Side-chain choices for a minibinder against a GP-PDE domain-containing protein

A loop proline is the most distinctive residue of this site, with side chains from two binder helices gathered around its ring. It belongs to a GP-PDE domain-containing protein, and the target sequence here may be just one domain of that protein. All structures and binding outcomes below are computed predictions, not measurements.

Target sequence: MRVTVDVKGEATHEIDTDELPGDSTSAAGQSASSDGTSNPESTYADLLTAVDLSPHEVSVLVDGRPVPEDQPVDADHVTVLRLIKGG

Starting minibinder, 90 residues: SNFMRRQRNIAIVIEGTKVLLEWAENHDFKDKEHKEILIELFKALRAFAPESPRAFAKIVLRTLRLYLKHGLKVKVSDKLIRQLEDVINN

A model of the two together, with the target as the first chain:
Amino acid sequence: MRVTVDVKGEATHEIDTDELPGDSTSAAGQSASSDGTSNPESTYADLLTAVDLSPHEVSVLVDGRPVPEDQPVDADHVTVLRLIKGG
Amino acid sequence: SNFMRRQRNIAIVIEGTKVLLEWAENHDFKDKEHKEILIELFKALRAFAPESPRAFAKIVLRTLRLYLKHGLKVKVSDKLIRQLEDVINN
């Protein structure tokens, strides 16, 4: 799934969740149709890692609604807000 | 009951968002745009808390802990921290 990640005031990224590293092995296998076995889904935290952001220092919004970063990605447009600006 | 527990959990999350909003309104931000972004975020947390109080308790608690770790003067009680932890874990 292709997701637009808008880091507010910084940059916009296009990420394919099938290409996310780590626990998202379905992209590597393409044979994720395992009978009776489900693969882990990519989360918003995985999406943040792909754009080099710490999930602990940002908040993720979908359609103006904050979402937990440990939730599976279920939207194609995501806004990211920094909780702390670097000083 | 489950209804009563849900209503209590929503109130706890809303109290946490009020702490964050009060902090943001009174903090001396170097960047006024960042202040407005955070206030908008915290209002959204308050507005959407009734839909998923456990999920928003996670966001609120982590934000409070992040701010405390950075020495920011969020006025949050130990009781509220424990209440948020309870919402998340039960």
């Amino acid at each position: 799934m292709r997701v637009t990640v808008d880091v507010k005031g910084e940059a916009t990224h296009e990420i394919d969740t099938d290409e996310l590293p780590g626990d998202s092995t379905s992209a590597a296998g393409q044979s994720a149709s395992s009978d009776g076995t489900s693969n882990p889904e990519s989360t918003y935290a995985d999406l943040l890692t792909a754009v080099d952001l710490s999930p602990h220092e940002v908040s993720v919004l979908v359609d103006g609604r904050p979402v937990p970063e440990d939730q599976p990605v279920d939207a194609d447009h995501v806004t990211v807000l920094r909780l702390i600006k670097g000083g | 009951s489950n209804f009563m527990r849900r209503q209590r959990n929503i109130a706890i999350v809303i109290e946490g968002t009020k702490v964050l909003l009060e902090w943001a309104e009174n903090h001396d931000f170097k960047d006024k745009e960042h202040k407005e972004i955070l206030i908008e975020l915290f209002k959204a947390l308050r507005a959407f808390a009734p839909e998923s109080p456990r999920a928003f308790a996670k966001i609120v608690l982590r934000t409070l802990r992040l701010y405390l770790k950075h020495g920011l003067k969020v006025k949050v009680s130990d009781k509220l921290i424990r209440q948020l932890e309870d919402v998340i874990n039960n």

That proline is target P66. Along with P68, L81, L83 and I84, it offers a nonpolar surface, accompanied by the target's charged K8, R65, E69, D70 and K85. The binder covers this area mainly with helices 2 and 3. Each trial makes an edit to the binder and is compared with the baseline, meaning the best design so far, beginning with the starting sequence.

Trial 1. I59F is predicted to diminish binding. In helix 3, isoleucine rests against target P68, whereas phenylalanine leaves that proline and reaches target S59 and L83. The larger, rigid ring probably fits this space poorly, and its new contacts do not make up the difference. The baseline keeps I59.

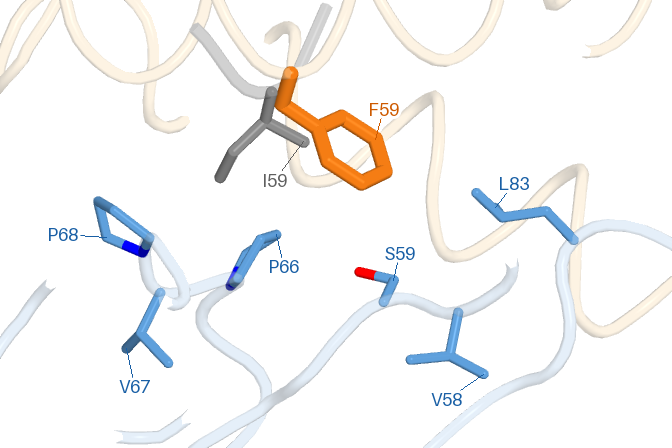
Binder edit I59F, with the old side chain in gray, the new one in orange, and target residues including S59, P68 and L83 in blue. These views use one predicted model apiece and draw its polar contacts as dashes; only those that persist from model to model count as bonds in the text.

Trial 2. A44L leaves predicted binding about the same. Both side chains touch target P66 from helix 2, so the extra bulk finds no new partner, and nearby binder L41 loses contact with target L61. Alanine seems sufficient here and stays.

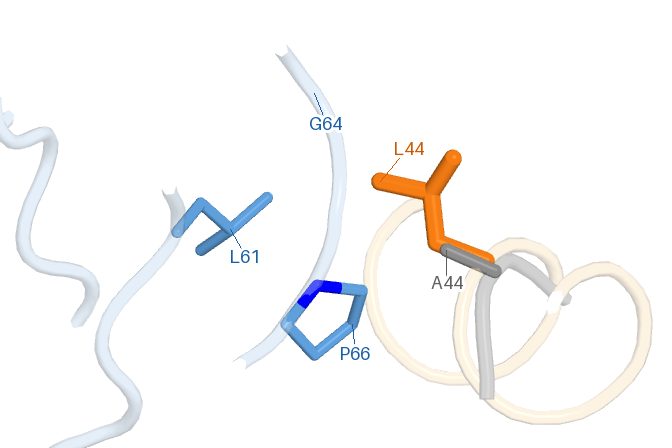
Binder edit A44L beside target L61, G64 and P66.

Trial 3. With E51Q, binding is expected to hold steady. The helix 2 glutamate forms a salt bridge with target R65, while neutral glutamine makes no lasting contact with the target. The charge pair apparently adds little, as often happens when water can solvate both partners. The edit is not kept.

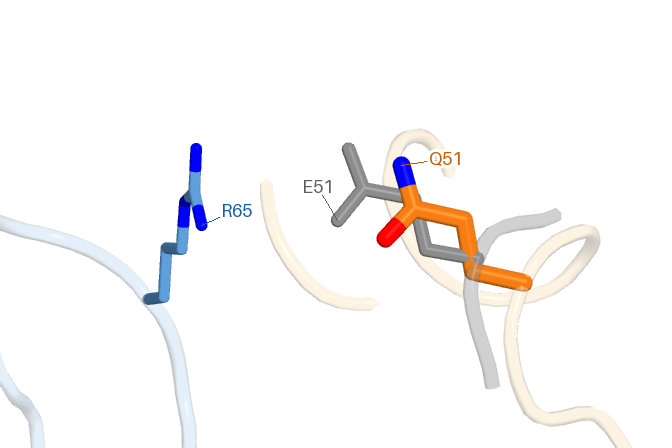
Binder edit E51Q with target R65.

Trial 4. K43E makes no appreciable difference to predicted binding. Neither lysine nor glutamate engages the target consistently from this helix 2 position, which likely explains why even a charge reversal is tolerated. The baseline is unchanged.

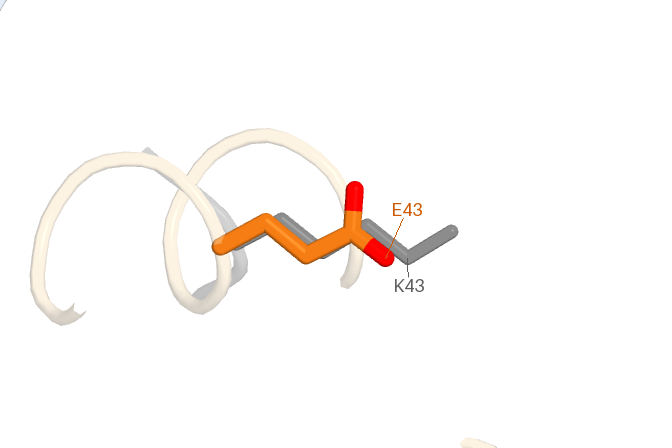
Binder edit K43E, with no target residue near enough to show.

Trial 5. Modelled binding stays level with F48W. Tryptophan lies against target R65, just as the helix 2 phenylalanine does. Aromatic faces generally pair well with arginine, and the smaller ring appears to supply all the surface that is useful here. Binder F48 remains.

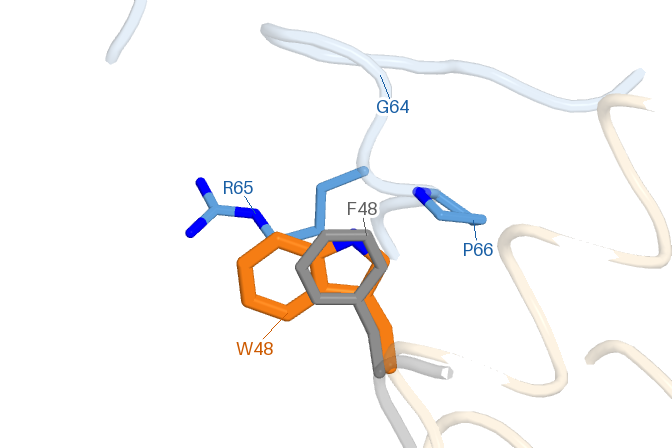
Binder edit F48W alongside target G64, R65 and P66.

Trial 6. R62K is predicted to boost binding. From helix 3, arginine donates a hydrogen bond to the backbone of target P55, leans on H56 and forms a salt bridge with E69. Lysine preserves these and adds a hydrogen bond to the backbone of target V58, although binder L41 loses touch with target L61. Its compact amine may fit beside the target backbone more easily than arginine's broad guanidinium group, so the added bond need not be the cause. R62K enters the baseline.

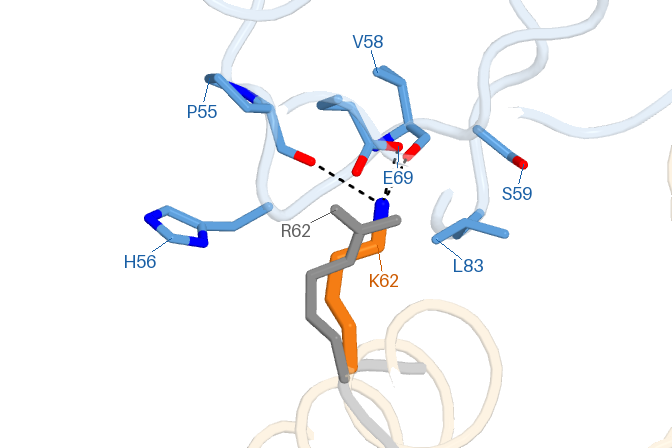
Binder edit R62K among target P55, H56, V58 and E69.

Trial 7. For I37D, the prediction is a boost in binding. The helix 2 isoleucine touches target K8 and L81, and aspartate retains those contacts while forming a salt bridge with K8. Binder L38 and L41 also settle against target L81, and L41 regains target L61. Both the complementary charge and the closer packing of the neighbors plausibly contribute. I37D is carried forward with R62K.

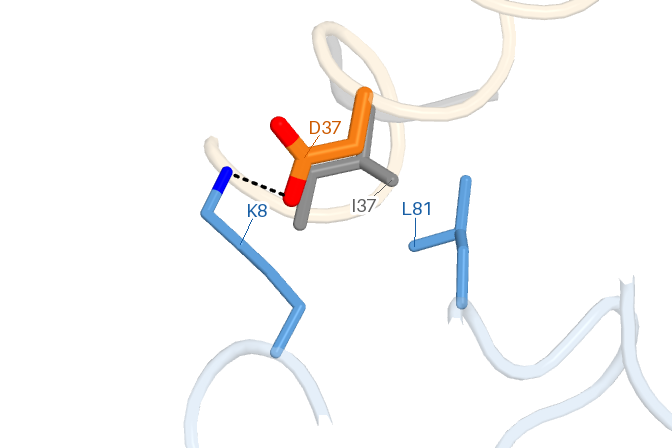
Binder edit I37D next to target K8 and L81.

Trial 8. H34W has essentially no effect on predicted binding. Either residue in this helix 2 position hydrogen-bonds to the backbone of target R82 and lies against I84 and K85. Both rings can offer an NH donor and a flat surface, so they seem to do the same job. Histidine stays.

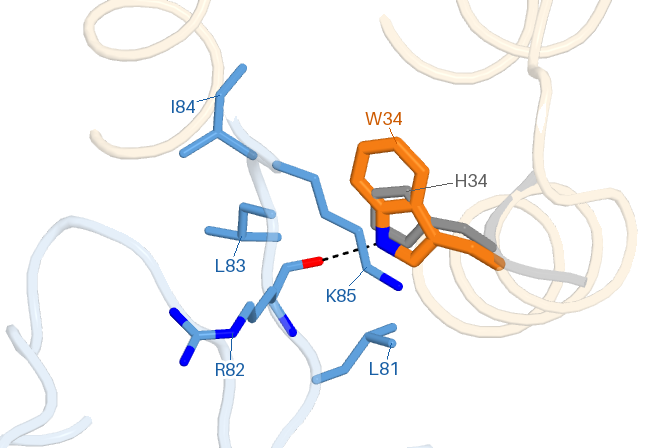
Binder edit H34W with target R82, I84 and K85.

Trial 9. D31M is predicted to neither boost nor diminish binding. The aspartate, in a binder loop, forms a salt bridge with target K85, and methionine has no stable target contact to replace it. This suggests that the ion pair contributes little overall. The baseline retains D31.

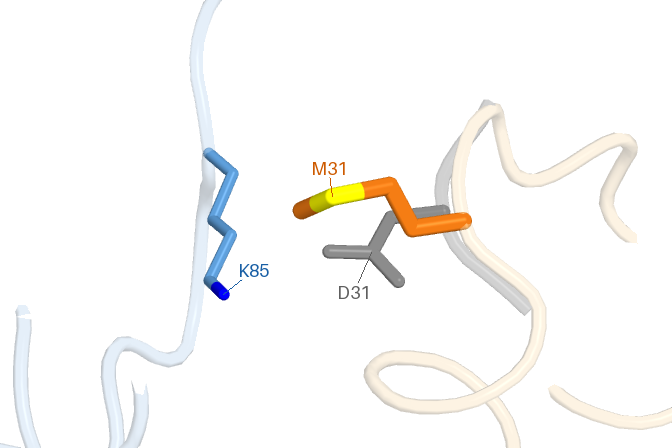
Binder edit D31M near target K85.

Trial 10. F56M boosts predicted binding. Phenylalanine in helix 3 touches target R65 and P66, while methionine touches only P66. Around it, however, binder F48 gains contact with target P66, and binder K58 with target P68. A slimmer, flexible side chain may let both helices close more snugly around the target loop. The baseline becomes I37D+F56M+R62K.

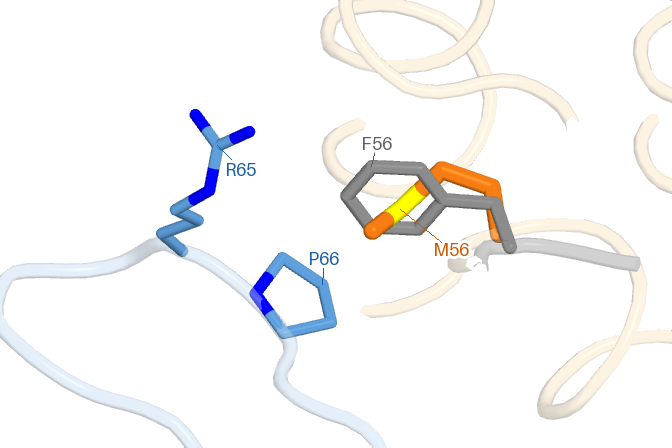
Binder edit F56M beside target R65 and P66.

Trial 11. E51F comes out about even with the baseline in predicted binding. The salt bridge to target R65 disappears, the ring finds no lasting partner, and binder S52 loses its hydrogen bond to that same arginine. Together with E51Q, this suggests that polar contacts to R65 are dispensable. The edit is set aside.

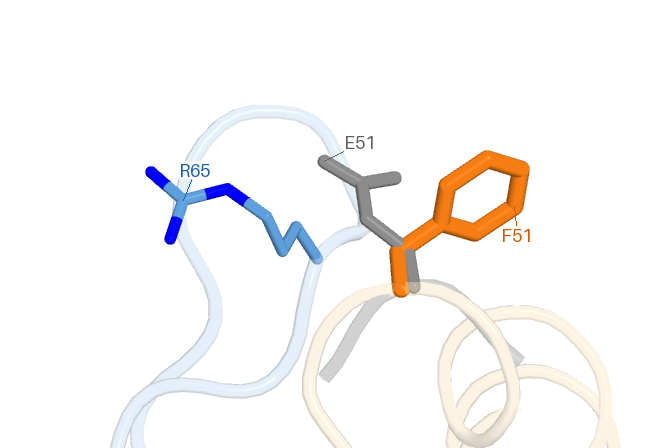
Binder edit E51F with target R65.

Trial 12. After K58L, computed binding is much as before. Leucine maintains the contact from helix 3 to target P68 but cannot reproduce lysine's salt bridge with target D70. Whatever this position contributes may come from the hydrocarbon portion that both side chains share. Binder K58 is retained.

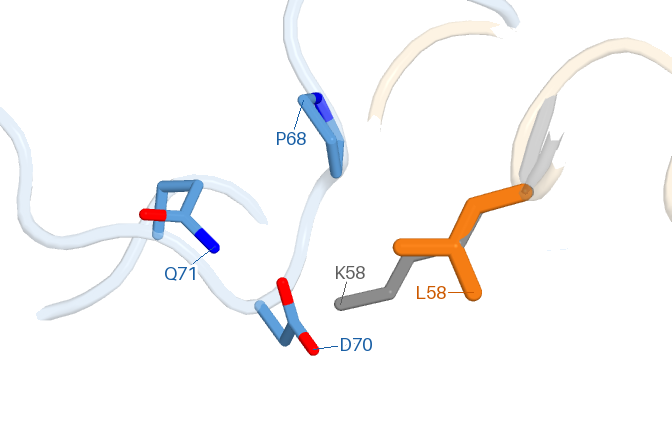
Binder edit K58L near target P68, D70 and Q71.

Trial 13. L38M is predicted to leave binding roughly unchanged. Methionine reaches target L81 and L83 from helix 2 as leucine does, though binder L41 loses its contacts with target L61 and L81. Either hydrophobic side chain seems adequate, and those L41 contacts do not look decisive. Leucine stays in the baseline.

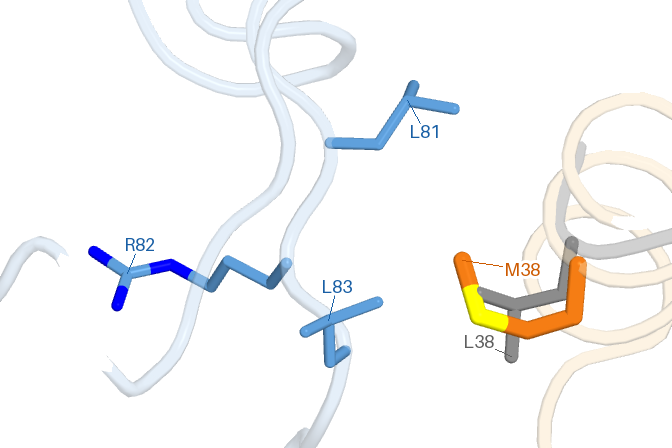
Binder edit L38M with target L81, R82 and L83.

Trial 14. M56W is predicted to diminish binding sharply. Methionine touches only target P66, whereas tryptophan spreads across P66, V67 and P68. Its binder neighbors pay for this: F48 loses target P66, S52 loses its hydrogen bond to target R65, and K58 loses target P68. The bulky indole probably props the interface apart, which also fits methionine's advantage over phenylalanine. The baseline keeps M56.

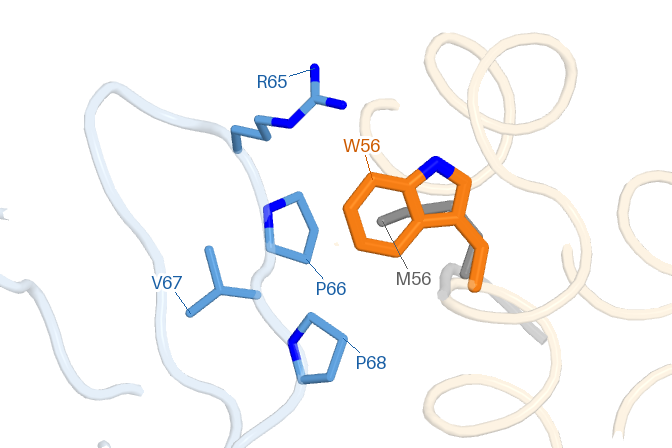
Binder edit M56W alongside target R65, P66, V67 and P68.

Trial 15. D31T produces no real shift in expected binding. Threonine gives up the binder loop's salt bridge with target K85 and makes no steady contact of its own. A small polar residue thus fares like the longer, nonpolar methionine, supporting the inference that this charge is optional. The edit is not carried forward.

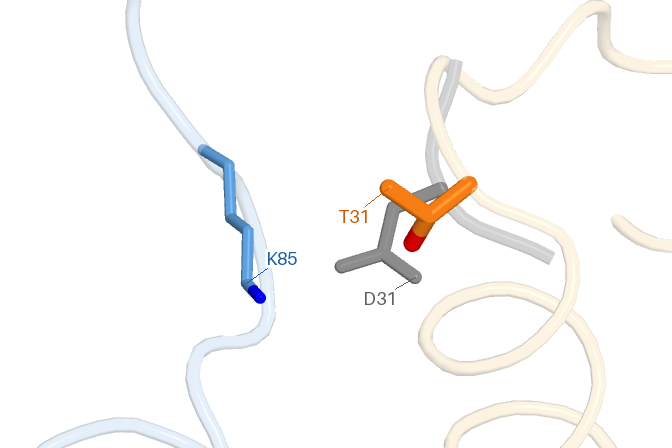
Binder edit D31T near target K85.

Trial 16. With K62I, predicted binding is about equal to the baseline's. Isoleucine still touches target H56 but loses the hydrogen bonds to the P55 and V58 backbone and the salt bridge with E69. The contacts do not explain why this costs so little. Perhaps the benefit of R62K comes more from removing arginine than from lysine's polar bonds. Binder K62 stays.

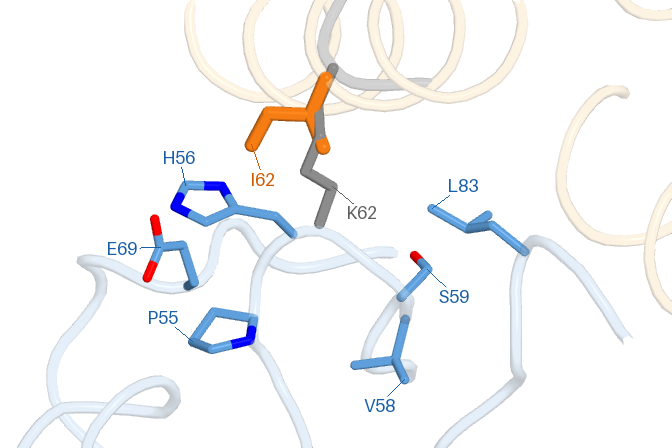
Binder edit K62I among target P55, H56, V58 and E69.

Trial 17. T63L is neutral for modelled binding. Threonine and leucine both meet target L83 from helix 3, and the larger, more hydrophobic side chain picks up no other partner. Threonine apparently covers this spot well enough, and the baseline stands.

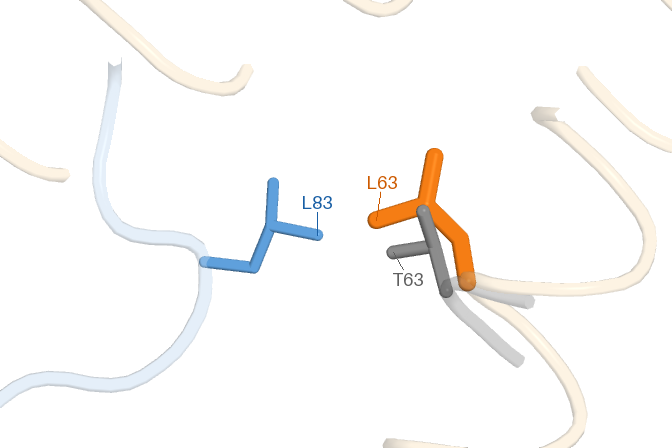
Binder edit T63L beside target L83.

The best design overall is I37D+F56M+R62K. Together these edits are predicted to boost binding greatly over the start, and the interface is modelled with confidence.

Final sequence: SNFMRRQRNIAIVIEGTKVLLEWAENHDFKDKEHKEDLIELFKALRAFAPESPRAMAKIVLKTLRLYLKHGLKVKVSDKLIRQLEDVINN

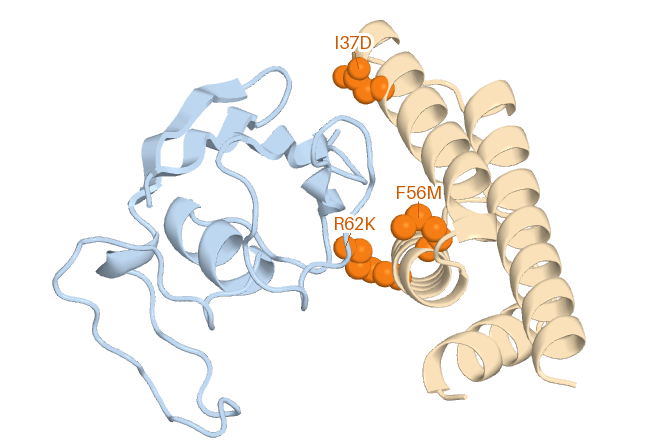
The whole final complex, with the target in pale blue, the binder in pale orange, and the side chains that differ from the start as orange spheres.

So what does this target want? The predictions favor close, uncrowded nonpolar packing around its P66 to P68 loop, supplied by binder L41, A44, L45, F48, A55, M56 and I59. Binder position 56 does best with flexible methionine, and position 59 prefers isoleucine to phenylalanine. The thing to avoid is aromatic bulk at these two positions, especially tryptophan at 56, even though tryptophan is tolerated at binder positions 34 and 48.

Along target L81 to K85, the modelled interface uses a hydrophobic side chain at binder position 38, threonine or leucine at 63, and a hydrogen-bonding ring at 34. Binder L66, Y67 and H70 also cover this stretch, though no trial tests their importance.

Among the polar positions, the predictions favor aspartate at binder position 37, facing target K8, and lysine over arginine at 62, where isoleucine does about as well as lysine. The salt bridges from binder positions 31, 51, 58 and 62 can each be removed singly with little predicted effect, so they deserve less weight than the fit around the target's proline loop.